# Nanobody variants against ribosomal RNA small subunit methyltransferase G

The target was ribosomal RNA small subunit methyltransferase G from Pelodictyon phaeoclathratiforme.

Target sequence: MERMNDNVLTLQMLCAEQGMEIDLPTLQQLARYGDCLERWNHKINLISRKEDAPVIIKHIFHSLLITLYHSFREGEDVLDLGTGGGLPGIPLSLLFPRTRFLLVDATGKKIAACQAMITELGINNAIALHTRVEELKGVVFDTVLSRQVAPLDKLCSYSAPLLKAGGTLICLKGGNLENEIAAAMKSNKGQEGFPSKVELHPIHGISPFFSEKQIVIVHGKNSSANND

Starting nanobody, numbered sequentially along the chain: DVQLVESGGGLVQPGGSLRLSCAASGFTDGIVVEGWFRQAPGKEREFIGAIRVETGSTFYAVSVKGRFTISRDNSKNTLYLQMNSLRPEDTAVYYCAADVYDEDTDSLLTYWGQGTLVTVSS

The predicted pose of the binder on its target:
Amino acid sequence: MERMNDNVLTLQMLCAEQGMEIDLPTLQQLARYGDCLERWNHKINLISRKEDAPVIIKHIFHSLLITLYHSFREGEDVLDLGTGGGLPGIPLSLLFPRTRFLLVDATGKKIAACQAMITELGINNAIALHTRVEELKGVVFDTVLSRQVAPLDKLCSYSAPLLKAGGTLICLKGGNLENEIAAAMKSNKGQEGFPSKVELHPIHGISPFFSEKQIVIVHGKNSSANND
Amino acid sequence: DVQLVESGGGLVQPGGSLRLSCAASGFTDGIVVEGWFRQAPGKEREFIGAIRVETGSTFYAVSVKGRFTISRDNSKNTLYLQMNSLRPEDTAVYYCAADVYDEDTDSLLTYWGQGTLVTVSS
Repeated sequence: MERMNDNVLTLQMLCAEQGMEIDLPTLQQLARYGDCLERWNHKINLISRKEDAPVIIKHIFHSLLITLYHSFREGEDVLDLGTGGGLPGIPLSLLFPRTRFLLVDATGKKIAACQAMITELGINNAIALHTRVEELKGVVFDTVLSRQVAPLDKLCSYSAPLLKAGGTLICLKGGNLENEIAAAMKSNKGQEGFPSKVELHPIHGISPFFSEKQIVIVHGKNSSANND
Repeated sequence: DVQLVESGGGLVQPGGSLRLSCAASGFTDGIVVEGWFRQAPGKEREFIGAIRVETGSTFYAVSVKGRFTISRDNSKNTLYLQMNSLRPEDTAVYYCAADVYDEDTDSLLTYWGQGTLVTVSS
């Protein structure tokens, strides 16, 4: 109880510093997700157990920072590709109850944890599915999310057939991305002009725990934004 | 273990309808998500849609959205696929699948039915 109260206050303060206003019930649910994630992490490796940063900051607040650069619409279909312990999909599903989330991972133990947490938290706008991305042919999304440690050009090639026209890929990545961006841009002709634009949003100034981290937003060539 | 048996496949003309069923037996209390897949001759298996057992929430592939409807009768542990406005490109073997929680391993295992053939031909 004391840690849960501290986590709610910590998250509230961090979000307020970024101009994010989140109501108390949602903050409480985000803190409960953090507790669930830690509990499941004792059984399976969902996050590093050697982290020197609180889960509420390193993983949950980190996921919420996506909202500084992207607005999720009512009725939007969102894929969390390689969701692991539900990051960033579960925190975002709590913030946007009218957005629909599909969380996928090839690891059955990770999806079992996600399903248990979705049930415990009463989440009605998310489905966790035990599948490989190759099985999602023919399913398309407004937004694809990824926290995976894969080169950006590979993430773009995985995501291109999964995105609607005008859809975006949003990645939580770190390090120098210049070569990965160049490689991704070279590949766009075979992917209906995707990617055509890559936005980089460094987040190191928000917390020392996000050193070298960036939020990456990837856009397609055939979006209506090309006509603005 | 969970066993899944599809039924309701057959020959239908373009524009027609079929309803597929998938009856689950065995350890059905562990079923958390069910889905439909299909495999056309010479092609890879493709996802059609999924349903979350607890809530009835669904997701659909774009090629079938608006034409196909997934539903589940939880009292009978039976998954359904209502297929309307069928096209020749819907010709495939249709499989149901279930993600089942295994308490002993704390993991999900995916079980597959044998498949039922749907042929859409003029």

All structures and effects on binding were computed, and none was measured.

## CDR2 and the target's strands

The complex between the target and the p.Phe59Gln (CDR2), p.Tyr101Val (CDR3) variant was predicted to be less tight than that of the starting design, which served as the template. Binder Phe59 had rested against target Asp77, Arg100, Phe101, Leu102 and Phe141, and binder Tyr101 against target Ala112. The variant could not be placed reliably, and the effects of losing the two rings were inseparable.

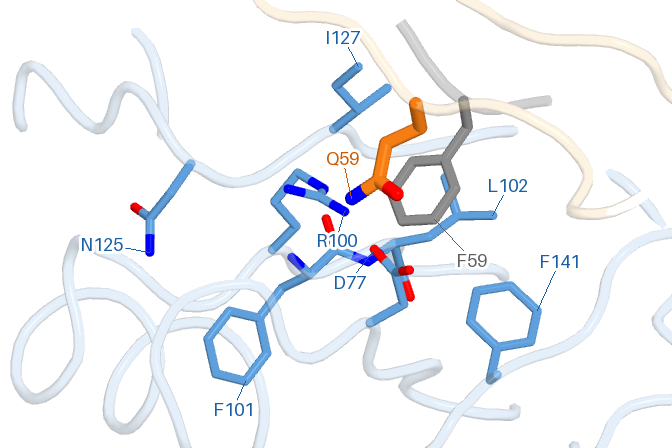
The p.Phe59Gln replacement, with the old side chain gray, the new one orange, and target residues including Arg100, Phe101 and Phe141 blue. Dashes in these pictures mark polar contacts in a single prediction; some don't hold up in repeat predictions, and the text doesn't count them.

With p.Thr58Tyr in CDR2, the modelled complex stayed about as stable as before, and the template was retained. The backbone of Thr58 had hydrogen-bonded to target Arg100, whereas tyrosine only grazed Arg100 and Ile127. That bond therefore appeared dispensable.

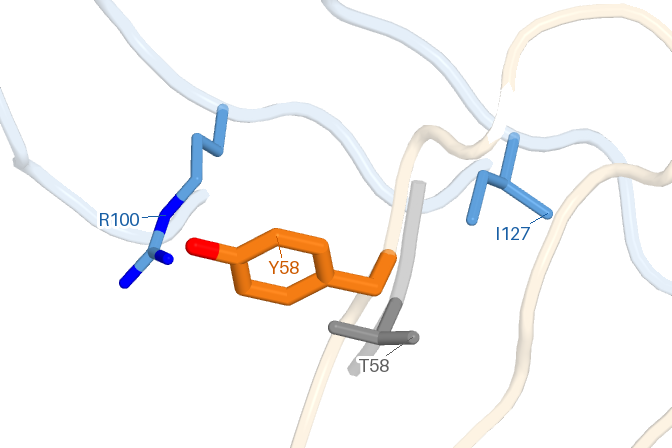
The p.Thr58Tyr replacement beside target Arg100 and Ile127.

With p.Val32Asp (CDR1) and p.Phe59Leu, predicted binding came out weaker than for the template. Binder Val32 had lain against target Gln115. No dependable arrangement emerged, so the cause could have been the new charge there, the missing ring at position 59, or both.

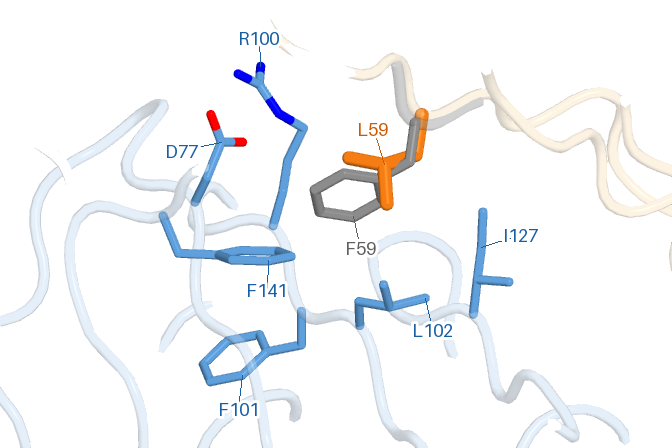
The p.Phe59Leu replacement among target Arg100, Phe101, Leu102 and Phe141.

Calculations indicated that p.Phe59Met alone disfavored complex formation. The contacts of methionine remained uncertain, but a flexible hydrophobic chain seemed a poor substitute for a flat ring on the target's strands.

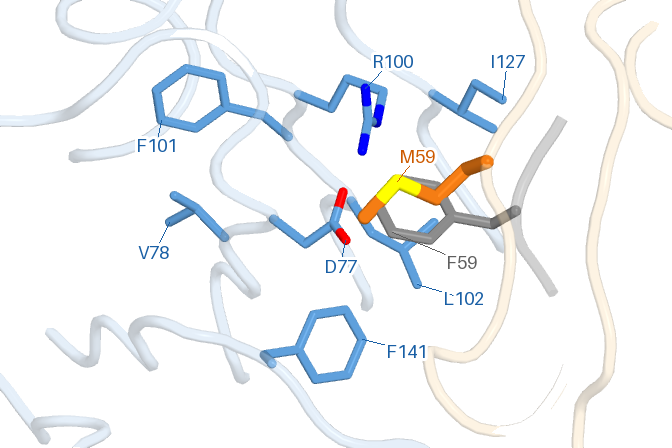
The p.Phe59Met replacement near target Asp77, Val78, Arg100 and Phe141.

## Contacts across the three CDRs

The p.Asp99Phe, p.Ser107Lys variant, set against the template, was a weaker predicted binder. In CDR3, Asp99 had hydrogen-bonded to the backbone of target His130, and Ser107 to that of target Lys109, each also packing against its partner. The variant had no well-defined position. Phenylalanine cannot make a comparable side-chain bond, and lysine might repel Lys109, but this design isolated neither effect.

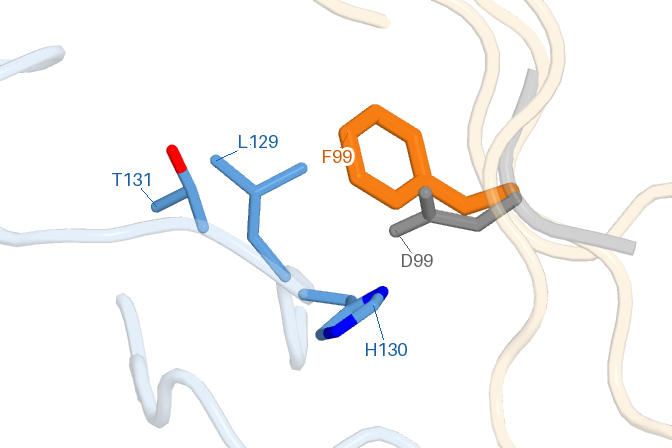
The p.Asp99Phe replacement laid onto the template's pose, with target Leu129, His130 and Thr131.

The p.Glu54Tyr variant was computed to be a weaker binder than the template. Glu54 in CDR2 had formed a hydrogen bond with Thr119 on a target helix. A bulky, rigid ring may have fitted poorly there, although no trustworthy structure was available to show it.

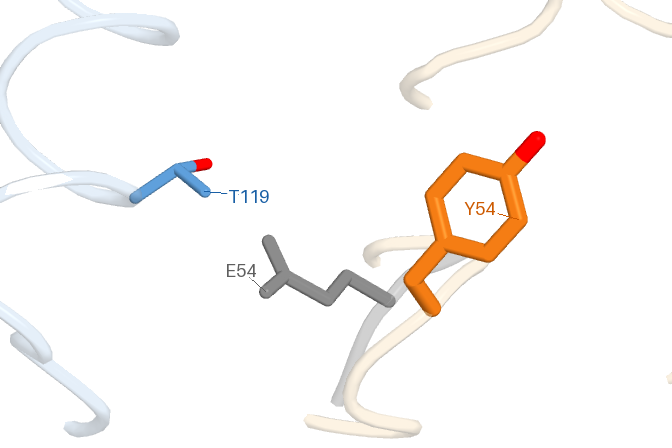
The p.Glu54Tyr replacement beside target Thr119.

The complex between the target and the p.Val32Phe variant was predicted to hold together less tightly than the template's. The compact CDR1 valine had touched target Gln115, while the placement of phenylalanine was unresolved. Since both are hydrophobic, size or shape was the likelier problem.

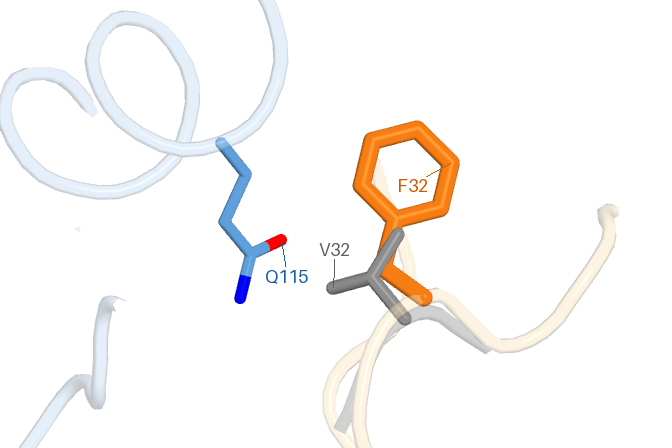
The p.Val32Phe replacement beside target Gln115.

Owing to p.Phe59Ile, the modelled complex weakened. No reliable contacts replaced those of the CDR2 ring with target Phe101, Leu102, Phe141 and their neighbours. As with methionine, hydrophobic character alone appeared insufficient.

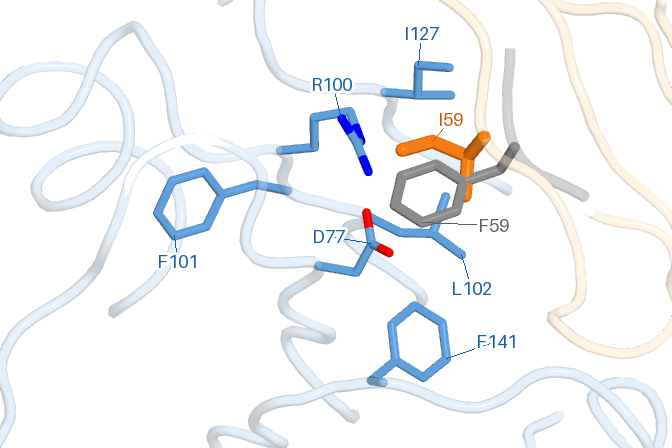
The p.Phe59Ile replacement facing target Phe101, Leu102 and Phe141.

With p.Phe59Val, computed binding came out weaker than for the template, and the binding geometry was uncertain. Valine probably covered too little of the broad patch that phenylalanine had spanned, which included target Asp77, Arg100 and Phe141.

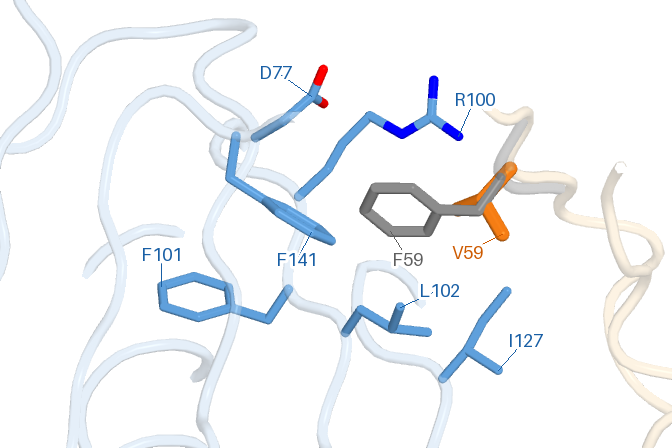
The p.Phe59Val replacement laid onto the template's pose, near target Asp77, Arg100 and Phe141.

## Target Lys109 and the strand surface

Calculations indicated that p.Ser107Gln in CDR3 was roughly neutral toward complex formation, and it was not carried forward. Glutamine gave up serine's hydrogen bond to the backbone of target Lys109 but lay against Gly108 and Lys109. Elsewhere, binder Arg45 gained a salt bridge with target Glu135, and binder Leu108 and Thr110 gained hydrogen bonds to target His130. These may have offset the loss.

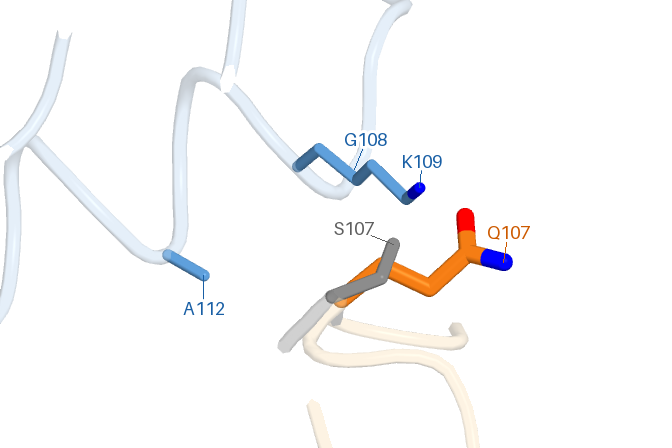
The p.Ser107Gln replacement with target Gly108, Lys109 and Ala112.

Set against the template, the p.Ser107Arg variant was predicted to be a weaker binder. Serine's bond to target Lys109 gave way to an undetermined arrangement. Because uncharged glutamine had been tolerated, a long, positive side chain beside that lysine was a plausible cause, consistent with the earlier design containing p.Ser107Lys.

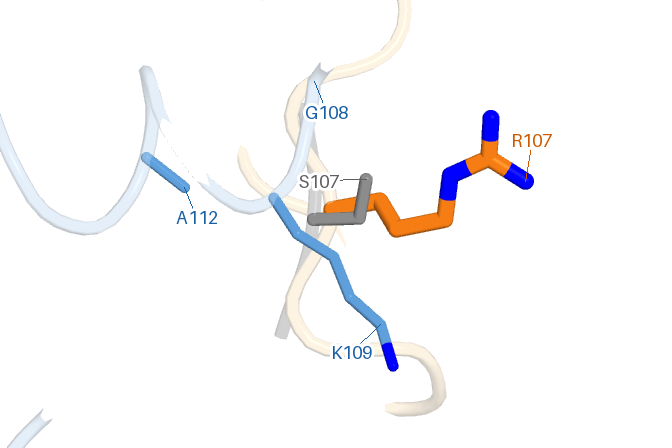
The p.Ser107Arg replacement with target Gly108, Lys109 and Ala112.

The p.Phe59Leu, p.Asp106Glu variant was modelled as a weaker binder than the template, which was still the starting design. Asp106 in CDR3 had only brushed target Lys43, Lys109 and Ala112, and glutamate preserved its charge. The new contacts could not be assigned, but the single replacements at position 59 made loss of the ring the likelier explanation.

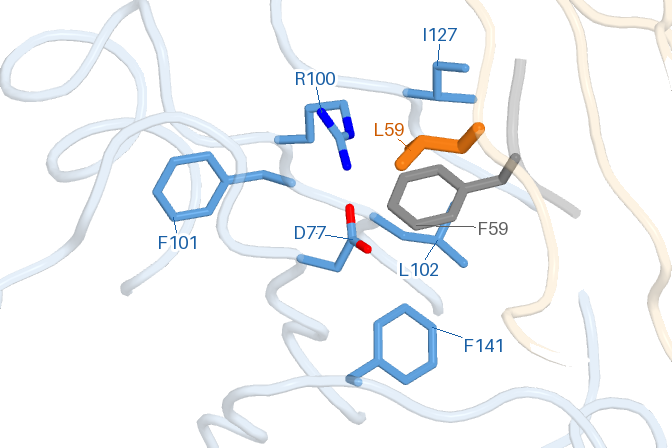
The p.Phe59Leu replacement near target Asp77, Phe101, Leu102 and Phe141.

## The helical surface from Gly108 to Thr119

The complex between the target and the p.Arg52Asn variant was predicted to be far tighter, and this design became the template. Arg52 in CDR2 had hydrogen-bonded to the backbone of target Ile123 and leaned on Ile127. Asparagine bonded to target Gln115 instead, while binder Ala50 gained packing against target Ile127, and binder Glu54 against target Thr119. The shorter, neutral side chain may have let the loop settle closer.

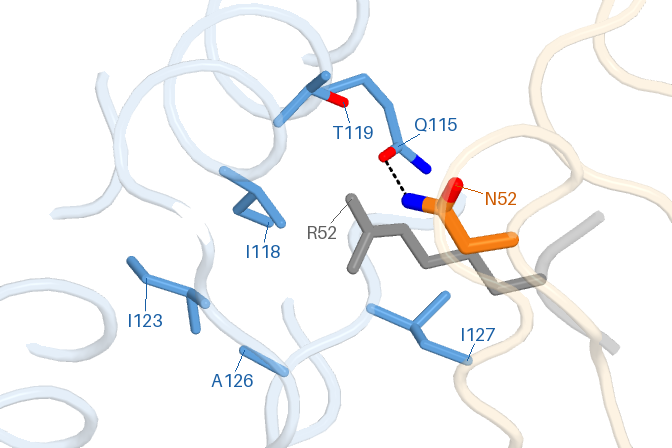
The p.Arg52Asn replacement among target Gln115, Thr119, Ile123 and Ile127.

Owing to p.Leu108Val in CDR3, the modelled complex strengthened greatly, and the replacement joined the template. Valine kept leucine's backbone-to-backbone hydrogen bond with target Gly108 and its packing against Gly108, Ala112 and His130, but no longer reached Ile111. Binder Asp99 gained a hydrogen bond to target Gln115. The smaller side chain possibly allowed CDR3 to sit better against the helix.

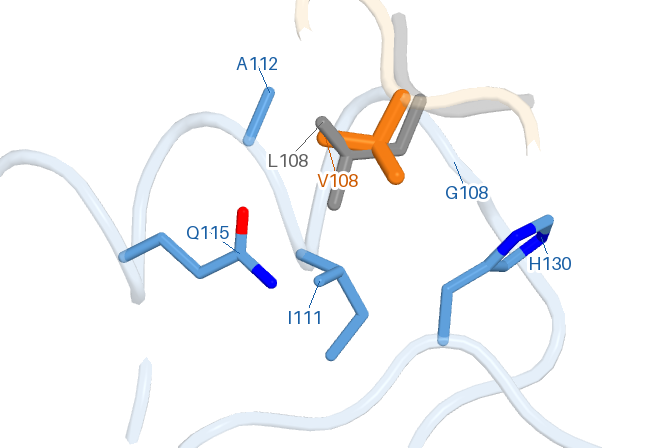
The p.Leu108Val replacement with target Gly108, Ile111, Ala112, Gln115 and His130.

With p.Glu54Lys and p.Thr55Leu in CDR2, predicted binding came out stronger than for the template, and both were carried forward. Lysine rested on target Thr119 as glutamate had. Threonine had scarcely reached target Asn124, whereas leucine lay across Ile118, Thr119 and Gly122. Binder Asn52 gained a hydrogen bond to target Thr119, although binder Ser57 lost its bond to the Asn124 backbone and binder Val108 its packing against target Gly108. Added hydrophobic contact was a plausible contributor, but neither replacement was tested alone.

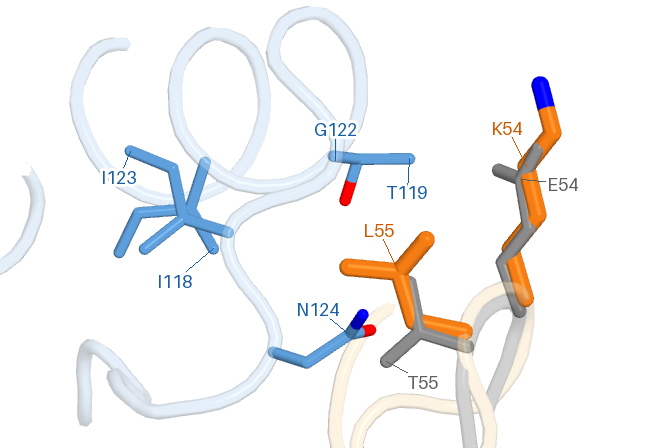
The p.Glu54Lys and p.Thr55Leu replacements near target Ile118, Thr119, Gly122 and Asn124.

Calculations indicated that p.Thr105Glu in CDR3 was about neutral toward complex formation, so the template was unchanged. Threonine had made only glancing contact with target Lys109, and the glutamate residue hydrogen-bonded to it through its own backbone. The contacts did not explain why that bond brought no clear benefit.

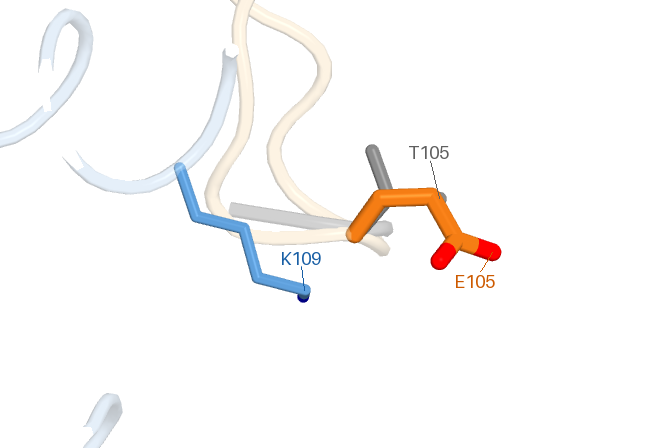
The p.Thr105Glu replacement beside target Lys109.

## The whole interface

The best design combined p.Arg52Asn, p.Glu54Lys, p.Thr55Leu and p.Leu108Val, and was predicted to bind far more strongly than the starting nanobody.

Its sequence was: DVQLVESGGGLVQPGGSLRLSCAASGFTDGIVVEGWFRQAPGKEREFIGAINVKLGSTFYAVSVKGRFTISRDNSKNTLYLQMNSLRPEDTAVYYCAADVYDEDTDSVLTYWGQGTLVTVSS

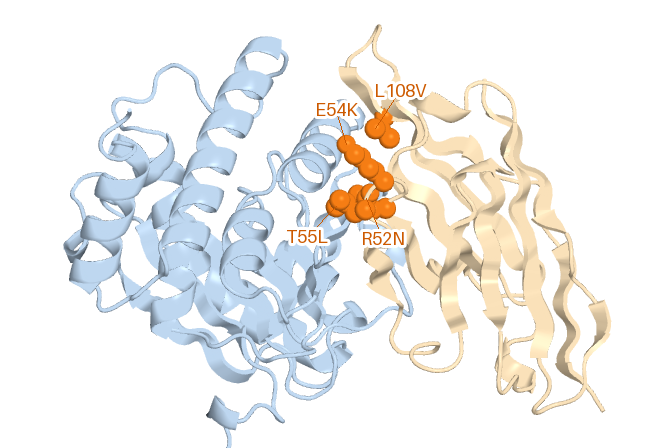
The final complex, with the target pale blue, the binder pale orange, and side chains that differ from the start shown as orange spheres.

Against this target, the predictions favored phenylalanine at binder position 59, covering the strand surface around target Phe101, Leu102 and Phe141. Along the helix they favored compact side chains: a neutral hydrogen-bonding asparagine at binder position 52 and hydrophobic valines at 32 and 108. Lysine at 54 and leucine at 55 were favored as a pair. Position 107 accepted the uncharged polar residues serine and glutamine, while 58 and 105 each tolerated the one replacement tried.

The best design also kept binder Asp99 bonded to target Gln115 and His130. Its framework contributed hydrophobic packing through Phe47 and salt bridges from Glu44 and Lys65 to target Lys137 and Asp77, respectively, although none of these positions was varied alone.

The predictions argued against non-aromatic side chains at binder position 59, bulky rings at 32 and 54, the longer arginine and leucine at 52 and 108, respectively, and a positive side chain at 107 beside target Lys109.